# Minibinder variants against an LRAT domain-containing protein

The target is an LRAT domain-containing protein from Vibrionaceae.

Target sequence: MLRYLTLIPVINNITDSFIDNVLRPKVKPVEGSIVYCDLLLGYAEHSGIYIDNDQIVHKNRHGIIESVSSKDFIENTTAISIYVSSYKGNASGSVVSAWRAESQIGIHDEYSFYRYNCHQFCSYCISGDLDNYDISLMQLKTNSKNNIDIDDWLVWDR

Starting binder: NETERKIRETQKAIRKYRRLIPQLKKANKYYKKLLKRLKKSGGAEDLIQDTEDMIADIRVLRKALRIVIKIAKKYEAAFRRQLN

This is the structural model for those sequences.
């Protein structure tokens, strides 16, 4: 694992997260919104699909698809914010994506086609593509635009 | 009001960043001990280099967090001046 951090870019990453949380407009997710948070100050991310009633379906660190609250989603991370897929200042999502996510609750890595990581699971929910290779947040963000309207990622007003 | 919300969110961020610093310090203690064992046992040079890189990266993260806390405190003070 190769890591070459320099001070200024790291300060900028953390400061941007702080500014996003404090100074930018916030949204509340809708059914099927993609949500993510930073695991390590911008150098690793975690993603999930918002359902309703403060529930997010995600592939957890043990490879199990589960539903958790927004509090539990961020609890053991470095994040101060959860970001939400947004379009023209409002949260965006897909009802079909929420339905796909819910249908997968309880599935374990051994029995799932998206066993690499959480981003690949979210991409499946959004597109229906079981064979996707969206293993990074950047790939998930890019390819999700093919299926839902996204022009920004805004902080969840929790 | 909106200014009060900004103050609360800033305080939350500062508390989170402050908690991360000792966690990263503890992780670096672990990696420094690992590095000593690897060098003593003649461990693979790639693993030694990766461990040294991790130690350096964690030190950068801790230093950056301290600076961002100072920045966040300046924002908090400015928001409090707006609250009249």
């Amino acid at each position: 694992m190769l890591r070459y951090l320099t001070l200024i870019p790291v300060i900028n990453n953390i400061t941007d997260s702080f500014i996003d949380n404090v100074l930018r407009p916030k949204v509340k997710p809708v059914e099927g919104s993609i949500v993510y948070c930073d695991l390590l100050l911008g150098y690793a991310e975690h993603s999930g699909i918002y359902i309703d009633n403060d529930q997010i379906v995600h592939k957890n660190r043990h490879g199990i698809i589960e539903s958790v609250s927004s509090k539990d989603f961020i609890e053991n991370t470095t994040a101060i914010s959860i970001y939400v897929s947004s379009y023209k200042g409002n949260a965006s999502g897909s009802v079909v994506s929420a339905w796909r996510a819910e249908s997968q609750i309880g599935i374990h890595d051994e029995y799932s086609f998206y066993r690499y990581n959480c981003h690949q699971f979210c991409s499946y929910c959004i597109s229906g593509d079981l064979d996707n290779y969206d293993i990074s947040l950047m790939q998930l963000k890019t390819n999700s635009k093919n299926n839902i309207d996204i022009d920004d990622w805004l902080v969840w007003d929790r | 009001n909106e200014t009060e919300r900004k103050i609360r969110e800033t305080q939350k961020a500062i508390r989170k960043y402050r908690r991360l610093i000792p966690q990263l310090k503890k992780a670096n203690k672990y990696y420094k001990k690992l590095l000593k064992r690897l060098k003593k046992s003649g461990g693979a040079e790639d693993l030694i280099q990766d461990t040294e890189d991790m130690i350096a990266d964690i030190r950068v993260l801790r230093k950056a967090l301290r600076i961002v806390i100072k920045i966040a405190k300046k924002y908090e003070a400015a928001f409090r001046r707006q609250l009249n």

All structures and binding effects described here are computed predictions, and none is an experimental measurement.

## L65K

L65K scores far below the starting design, which remains the baseline. Leu65, on the binder's second helix, rests against target Ile14. With lysine there, the model finds no reliable bound arrangement, probably because burying a charge against a hydrophobic surface is costly.

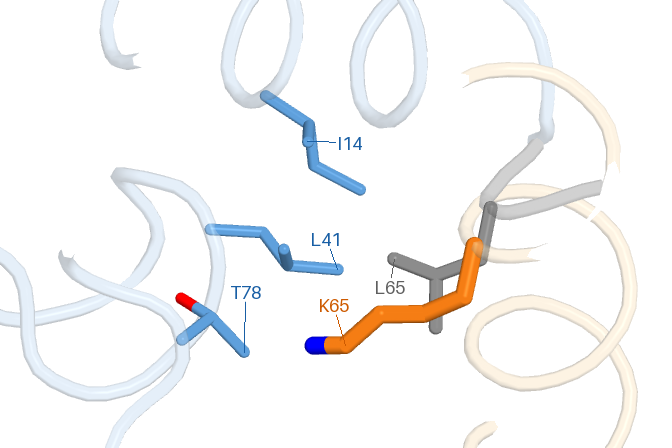
L65K near target Ile14, Leu41 and Thr78, with the old side chain gray, the new one orange and target residues blue. In every panel, a dashed line is a polar contact in that particular model; a bond that most other predictions lack is treated as absent in the text.

## K16G/Y17F/D53N

This variant scores level with the baseline and is not kept. On the binder's first helix, Gly16 gives up lysine's hydrogen bonds to the backbone of target Thr77 and Ala79, while Phe17 adds target Phe18 to tyrosine's contacts with Ile14 and Ile80. On the second helix, Asn53 settles against target Arg3. Gains and losses may be cancelling.

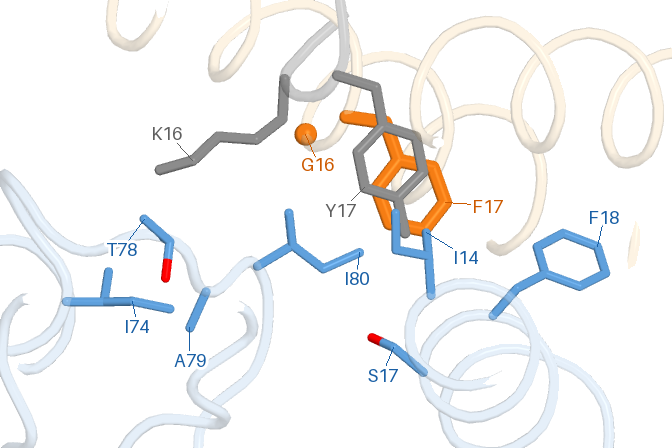
Y17F and K16G with target Ile14, Phe18, Thr78, Ile80 and nearby residues.

## D57E/A64P

By the model, D57E/A64P is much less likely to bind. The binder's longer Glu57 trades aspartate's hydrogen bond to the target Leu5 backbone for one to Leu2. Pro64 still meets target Val10 and Ile11, but binder Val60 loses target Thr6, Leu7 and Val10. Proline may distort the second helix, though neither change is tested alone.

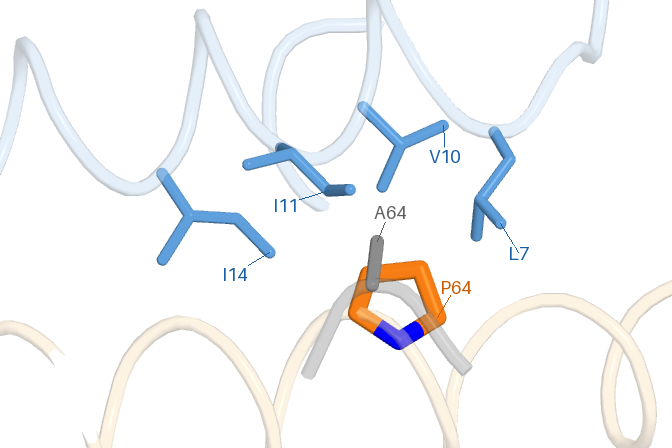
A64P beside target Leu7, Val10, Ile11 and Ile14.

## Y17F

Y17F alone scores above the baseline and replaces it. The binder's ring keeps target Ile14 and Ile80 and also reaches Phe18. Removing the hydroxyl probably suits these nonpolar neighbours. The result suggests that K16G and D53N, between them, masked this gain earlier.

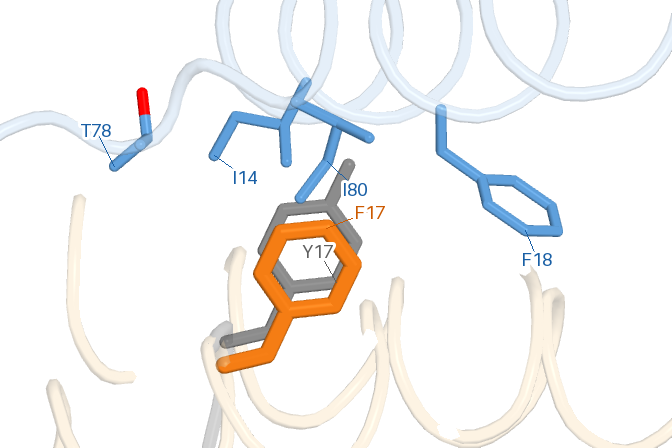
Y17F among target Ile14, Phe18, Thr78 and Ile80.

## V60M

With V60M, the score falls far below the baseline. Binder Val60 nestles among target Leu5, Thr6, Leu7 and Val10, whereas methionine reaches toward Arg3 and leaves Leu5 and Val10. Binder Asp57 also loses its hydrogen bond to the target Leu5 backbone. The site seems to need a compact shape as well as hydrophobicity.

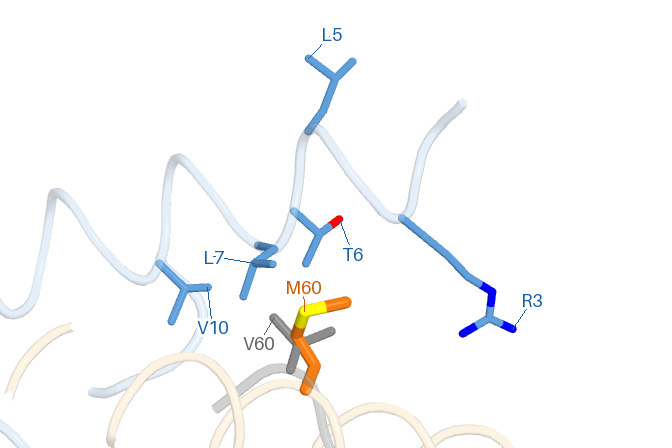
V60M with target Arg3, Leu5, Thr6, Leu7 and Val10.

## E9N/A13G/V60T

The model rates this variant much less likely to bind. In the binder, Asn9 loses glutamate's hydrogen bond to target Asn21, Gly13 loses alanine's contact with target Phe18, and Thr60 no longer engages target Val10. Threonine is shaped like valine but is polar, and glycine tends to destabilize helices, so several causes are plausible.

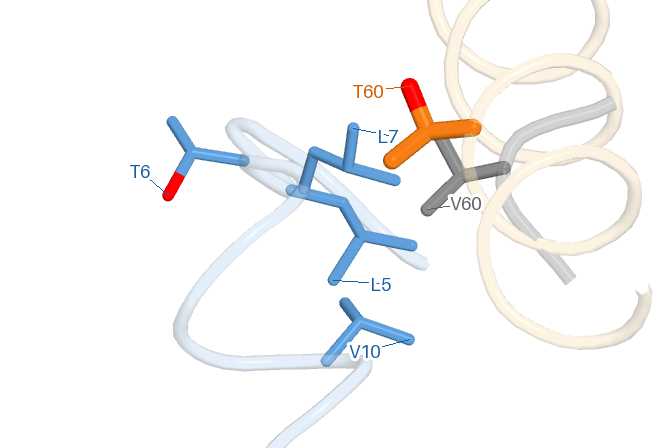
V60T against target Leu5, Thr6, Leu7 and Val10.

## I67Q

I67Q scores below the baseline. Glutamine at this second-helix position still touches target Ile11, as isoleucine does, but an amide is probably a poorer partner for that hydrocarbon side chain. Farther away, binder Leu24 loses contact with target Leu41.

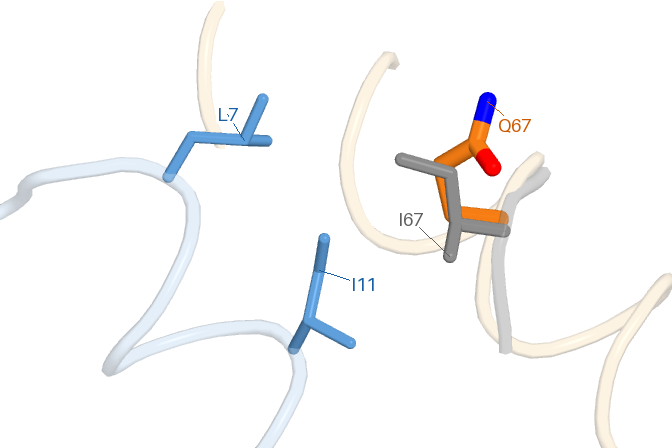
I67Q next to target Leu7 and Ile11.

## F17M

F17M leaves the design far less likely to bind, by the model. Of binder Phe17's target partners, methionine keeps Ile80 but loses Ile14 and Phe18. A slender, flexible chain apparently cannot span the space that a broad ring fills.

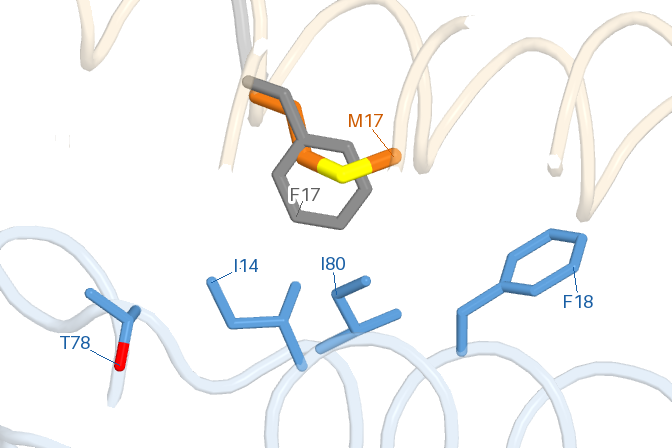
F17M with target Ile14, Phe18, Thr78 and Ile80.

## A13I/A27W/D57N

This variant scores above the baseline and is carried forward whole. Binder Ile13 lies against target Phe18 and Asn21. Where binder Ala27 has no lasting contact, tryptophan covers target Leu41, Asn76, Thr77 and Thr78. Binder Asn57 keeps the hydrogen bond to the target Leu5 backbone and adds one to that of Arg3, plausibly because an amide can both donate and accept. Any of these changes could contribute.

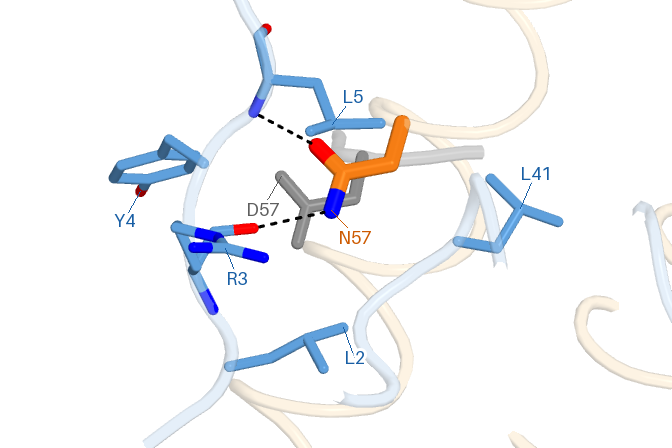
D57N alongside target Leu2, Arg3, Tyr4, Leu5 and Leu41.

## R5K/L65F

R5K/L65F scores well below the baseline, by a wide margin. Binder Lys5 drops arginine's hydrogen bond to the target Val22 backbone. Binder Phe65 keeps target Ile14 and adds Thr78, yet its bulk may crowd the interface, since binder Leu20 loses target Ile80. The two effects are not separated.

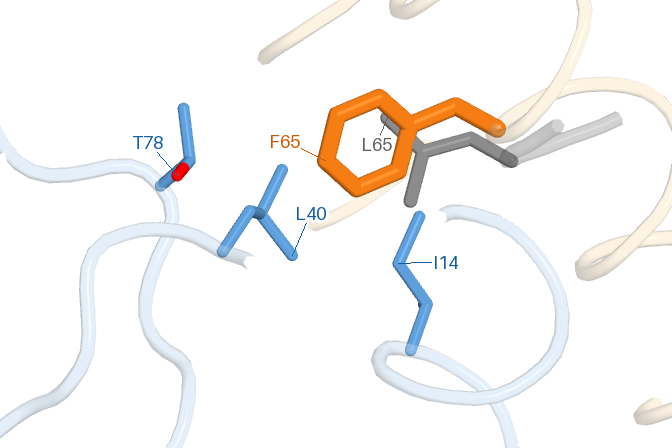
L65F near target Ile14, Leu40 and Thr78.

## Q23K

The score barely moves with Q23K, so the baseline stands. Binder Gln23 has no persistent target contact here, while lysine touches target Asn76 and hydrogen-bonds to the Thr77 backbone. Such a bond at the rim may offer little more than water does.

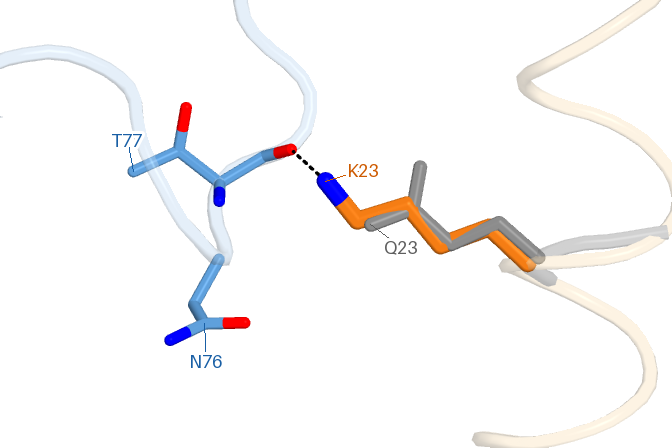
Q23K beside target Asn76 and Thr77.

## Y75F

Y75F is about as likely to bind as the baseline, by the model, and is not adopted. Either ring, near the end of the binder's second helix, leans on target Phe18. The hydroxyl appears to be dispensable.

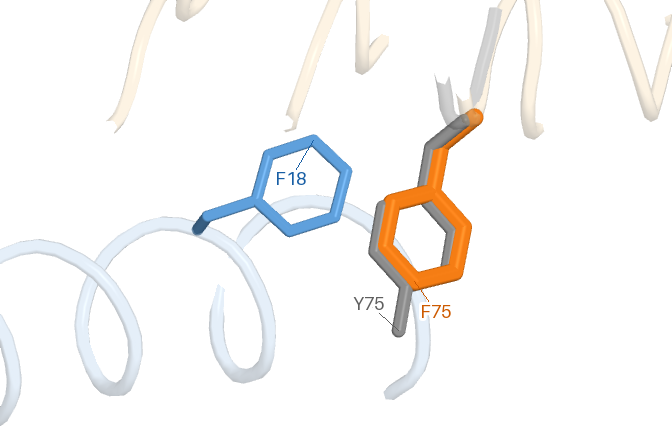
Y75F next to target Phe18.

## P22K/L61V

By the model, P22K/L61V is more likely to bind, and it becomes the baseline. Binder position 22 has no stable target contact with either residue, but removing proline may regularize the first helix, and neighbouring Gln23 now hydrogen-bonds to the target Thr77 backbone. Binder Val61 keeps target Leu40 and Leu41 while releasing Thr78. Binder Phe17 also loses target Phe18, so the contacts alone do not explain the gain or show which change brings it.

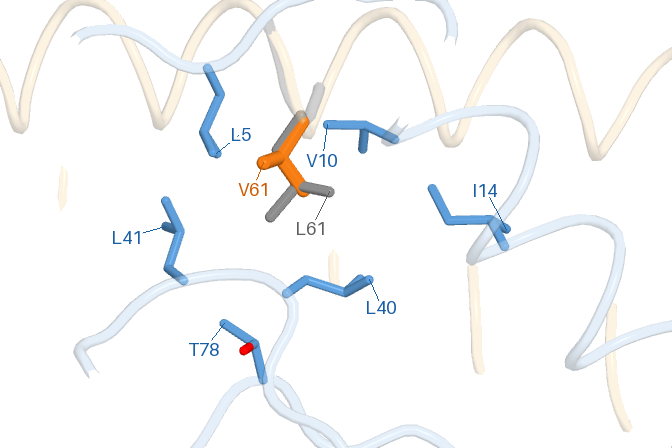
L61V with target Leu40, Leu41, Thr78 and surrounding residues.

## K6M/E52L/D53F

These changes leave the score essentially where it is and are set aside. Binder Met6 keeps target Val22 but loses Leu23. Binder Leu52 only grazes target Tyr4, while binder Phe53 rests on target Leu2 and Tyr4. Extra hydrophobic contact at this edge brings no net predicted benefit in this combination.

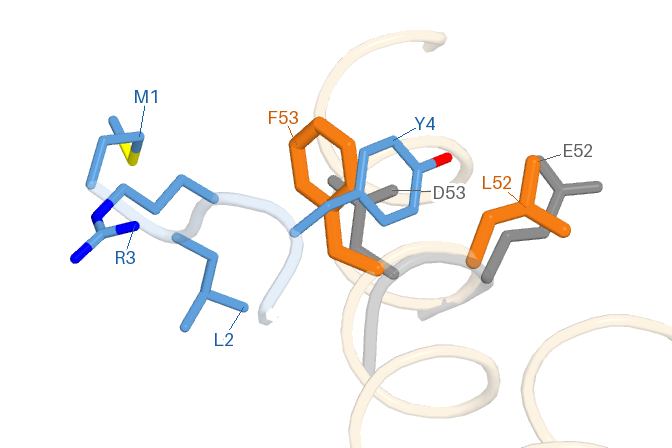
D53F and E52L near target Met1, Leu2, Arg3 and Tyr4.

## Y75R/F79Q

Y75R/F79Q scores far below the baseline. Binder Arg75 only brushes target Phe18, and binder Gln79 loses phenylalanine's contact with target Val22. The binder shifts position, and its Arg5 and Lys6 also leave target Val22. The two rings probably anchor this end of the interface, although their separate shares are unknown.

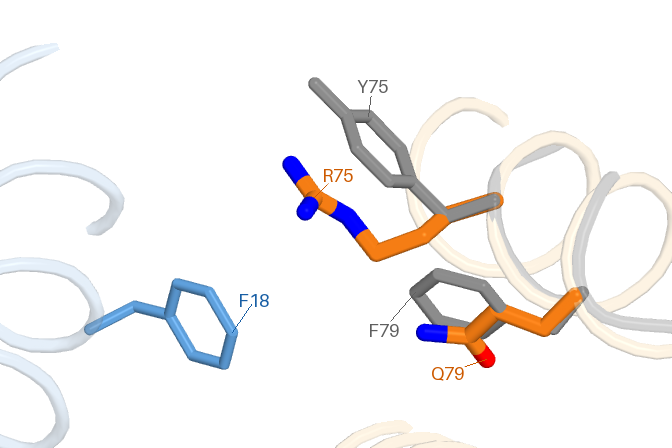
Y75R and F79Q near target Phe18, with the old binder laid onto the new pose.

## E52L

On its own, E52L makes no real difference to the score and is not kept. Neither glutamate nor leucine at this binder position holds a contact with the target, which fits the neutral result.

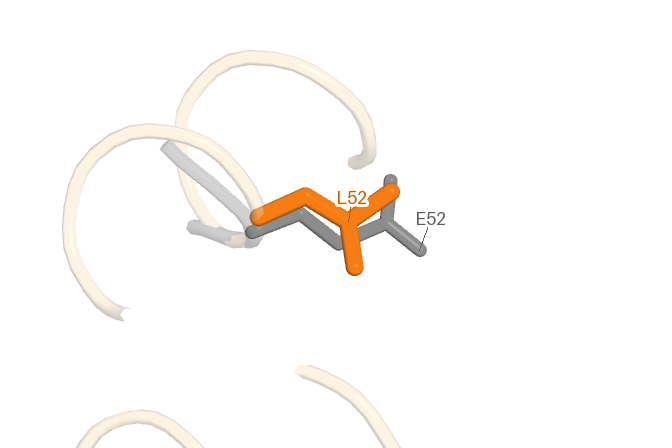
E52L, with no target residue close enough to be drawn.

## F17V/D46P/N57S

This combination is much less likely to bind, according to the model. Binder Val17 loses target Ile14 and scarcely reaches Ile80, while binder Ser57 forfeits the hydrogen bonds to the backbone of target Arg3 and Leu5. Both side chains look too short for their sites. Binder position 46 stays clear of the target, though proline there could affect the fold.

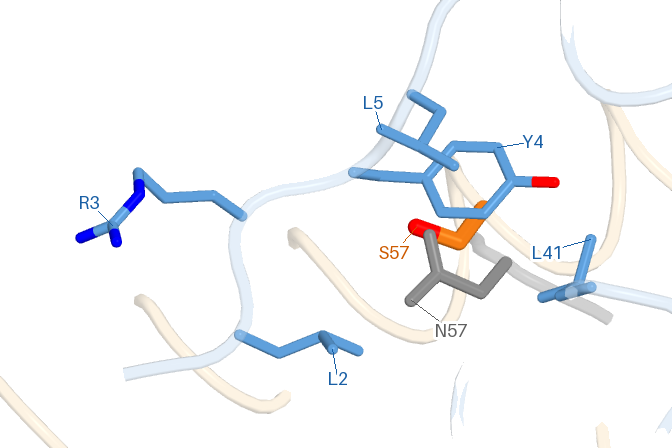
N57S with target Leu2, Arg3, Tyr4, Leu5 and Leu41.

## R5Y/A56D

R5Y/A56D scores on a par with the baseline, which stays in place. Binder Tyr5 gives up the hydrogen bond to the target Val22 backbone and only skims Lys26, and binder position 56 remains out of contact. That bond thus seems expendable, which points to L65F as the likelier problem in R5K/L65F.

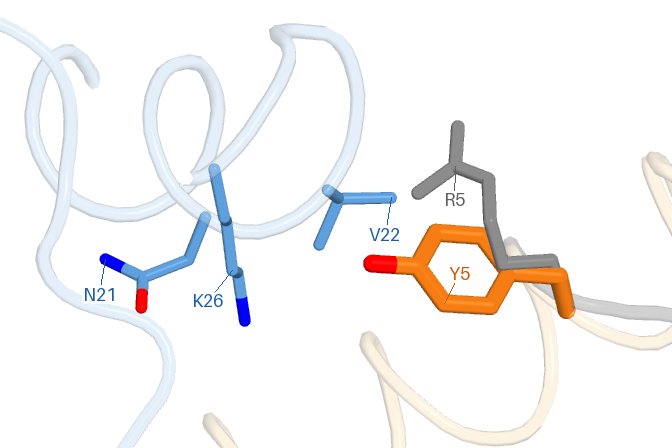
R5Y near target Asn21, Val22 and Lys26.

## The resulting design

The best design carries A13I/Y17F/P22K/A27W/D57N/L61V. It scores far above the starting binder, and its interface is predicted with confidence.

Final sequence: NETERKIRETQKIIRKFRRLIKQLKKWNKYYKKLLKRLKKSGGAEDLIQDTEDMIANIRVVRKALRIVIKIAKKYEAAFRRQLN

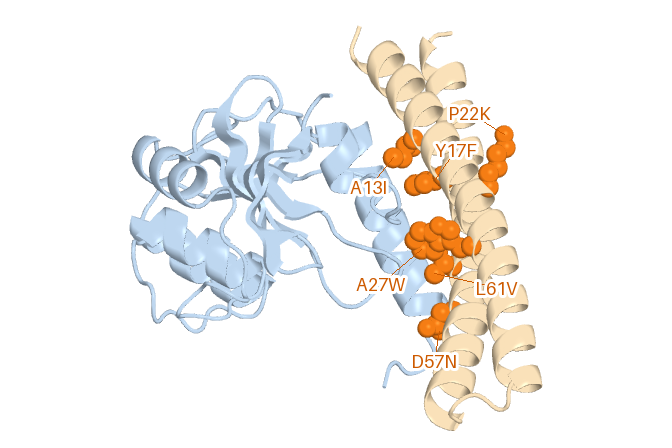
The final complex, with the target pale blue, the binder pale orange and side chains that differ from the start as orange spheres.

## What the target wants from a binder

The predictions favor a closely fitted hydrophobic face against the target's helical residues Leu7, Val10, Ile11, Ile14, Phe18 and Val22. On the binder's second helix, that means compact Val60 and Ala64, aliphatic Leu65, Ile67 and Val68, and aromatic rings at 75 and 79. On its first helix, phenylalanine is the best residue tried at 17, bridging target Ile14 and Ile80.

Against the target's loops, the model favors binder Trp27 over target Leu41 and Asn76 to Thr78, binder Val61 beside target Leu40 and Leu41, and binder Asn57 hydrogen-bonded to the backbone of target Arg3 and Leu5. These, like binder Ile13 and Lys22, are supported only in combination.

The changes to avoid, by the model, are a charge at binder position 65, a polar residue at 67, methionine at 17 or 60, and replacing both rings at 75 and 79 with polar side chains. Proline at 64, threonine at 60, phenylalanine at 65 and shorter residues at 17 or 57 are also suspect, though each appears only alongside other changes. Binder positions 5, 6, 23, 52, 53 and 56 look more tolerant, with little predicted gain from the substitutions tried.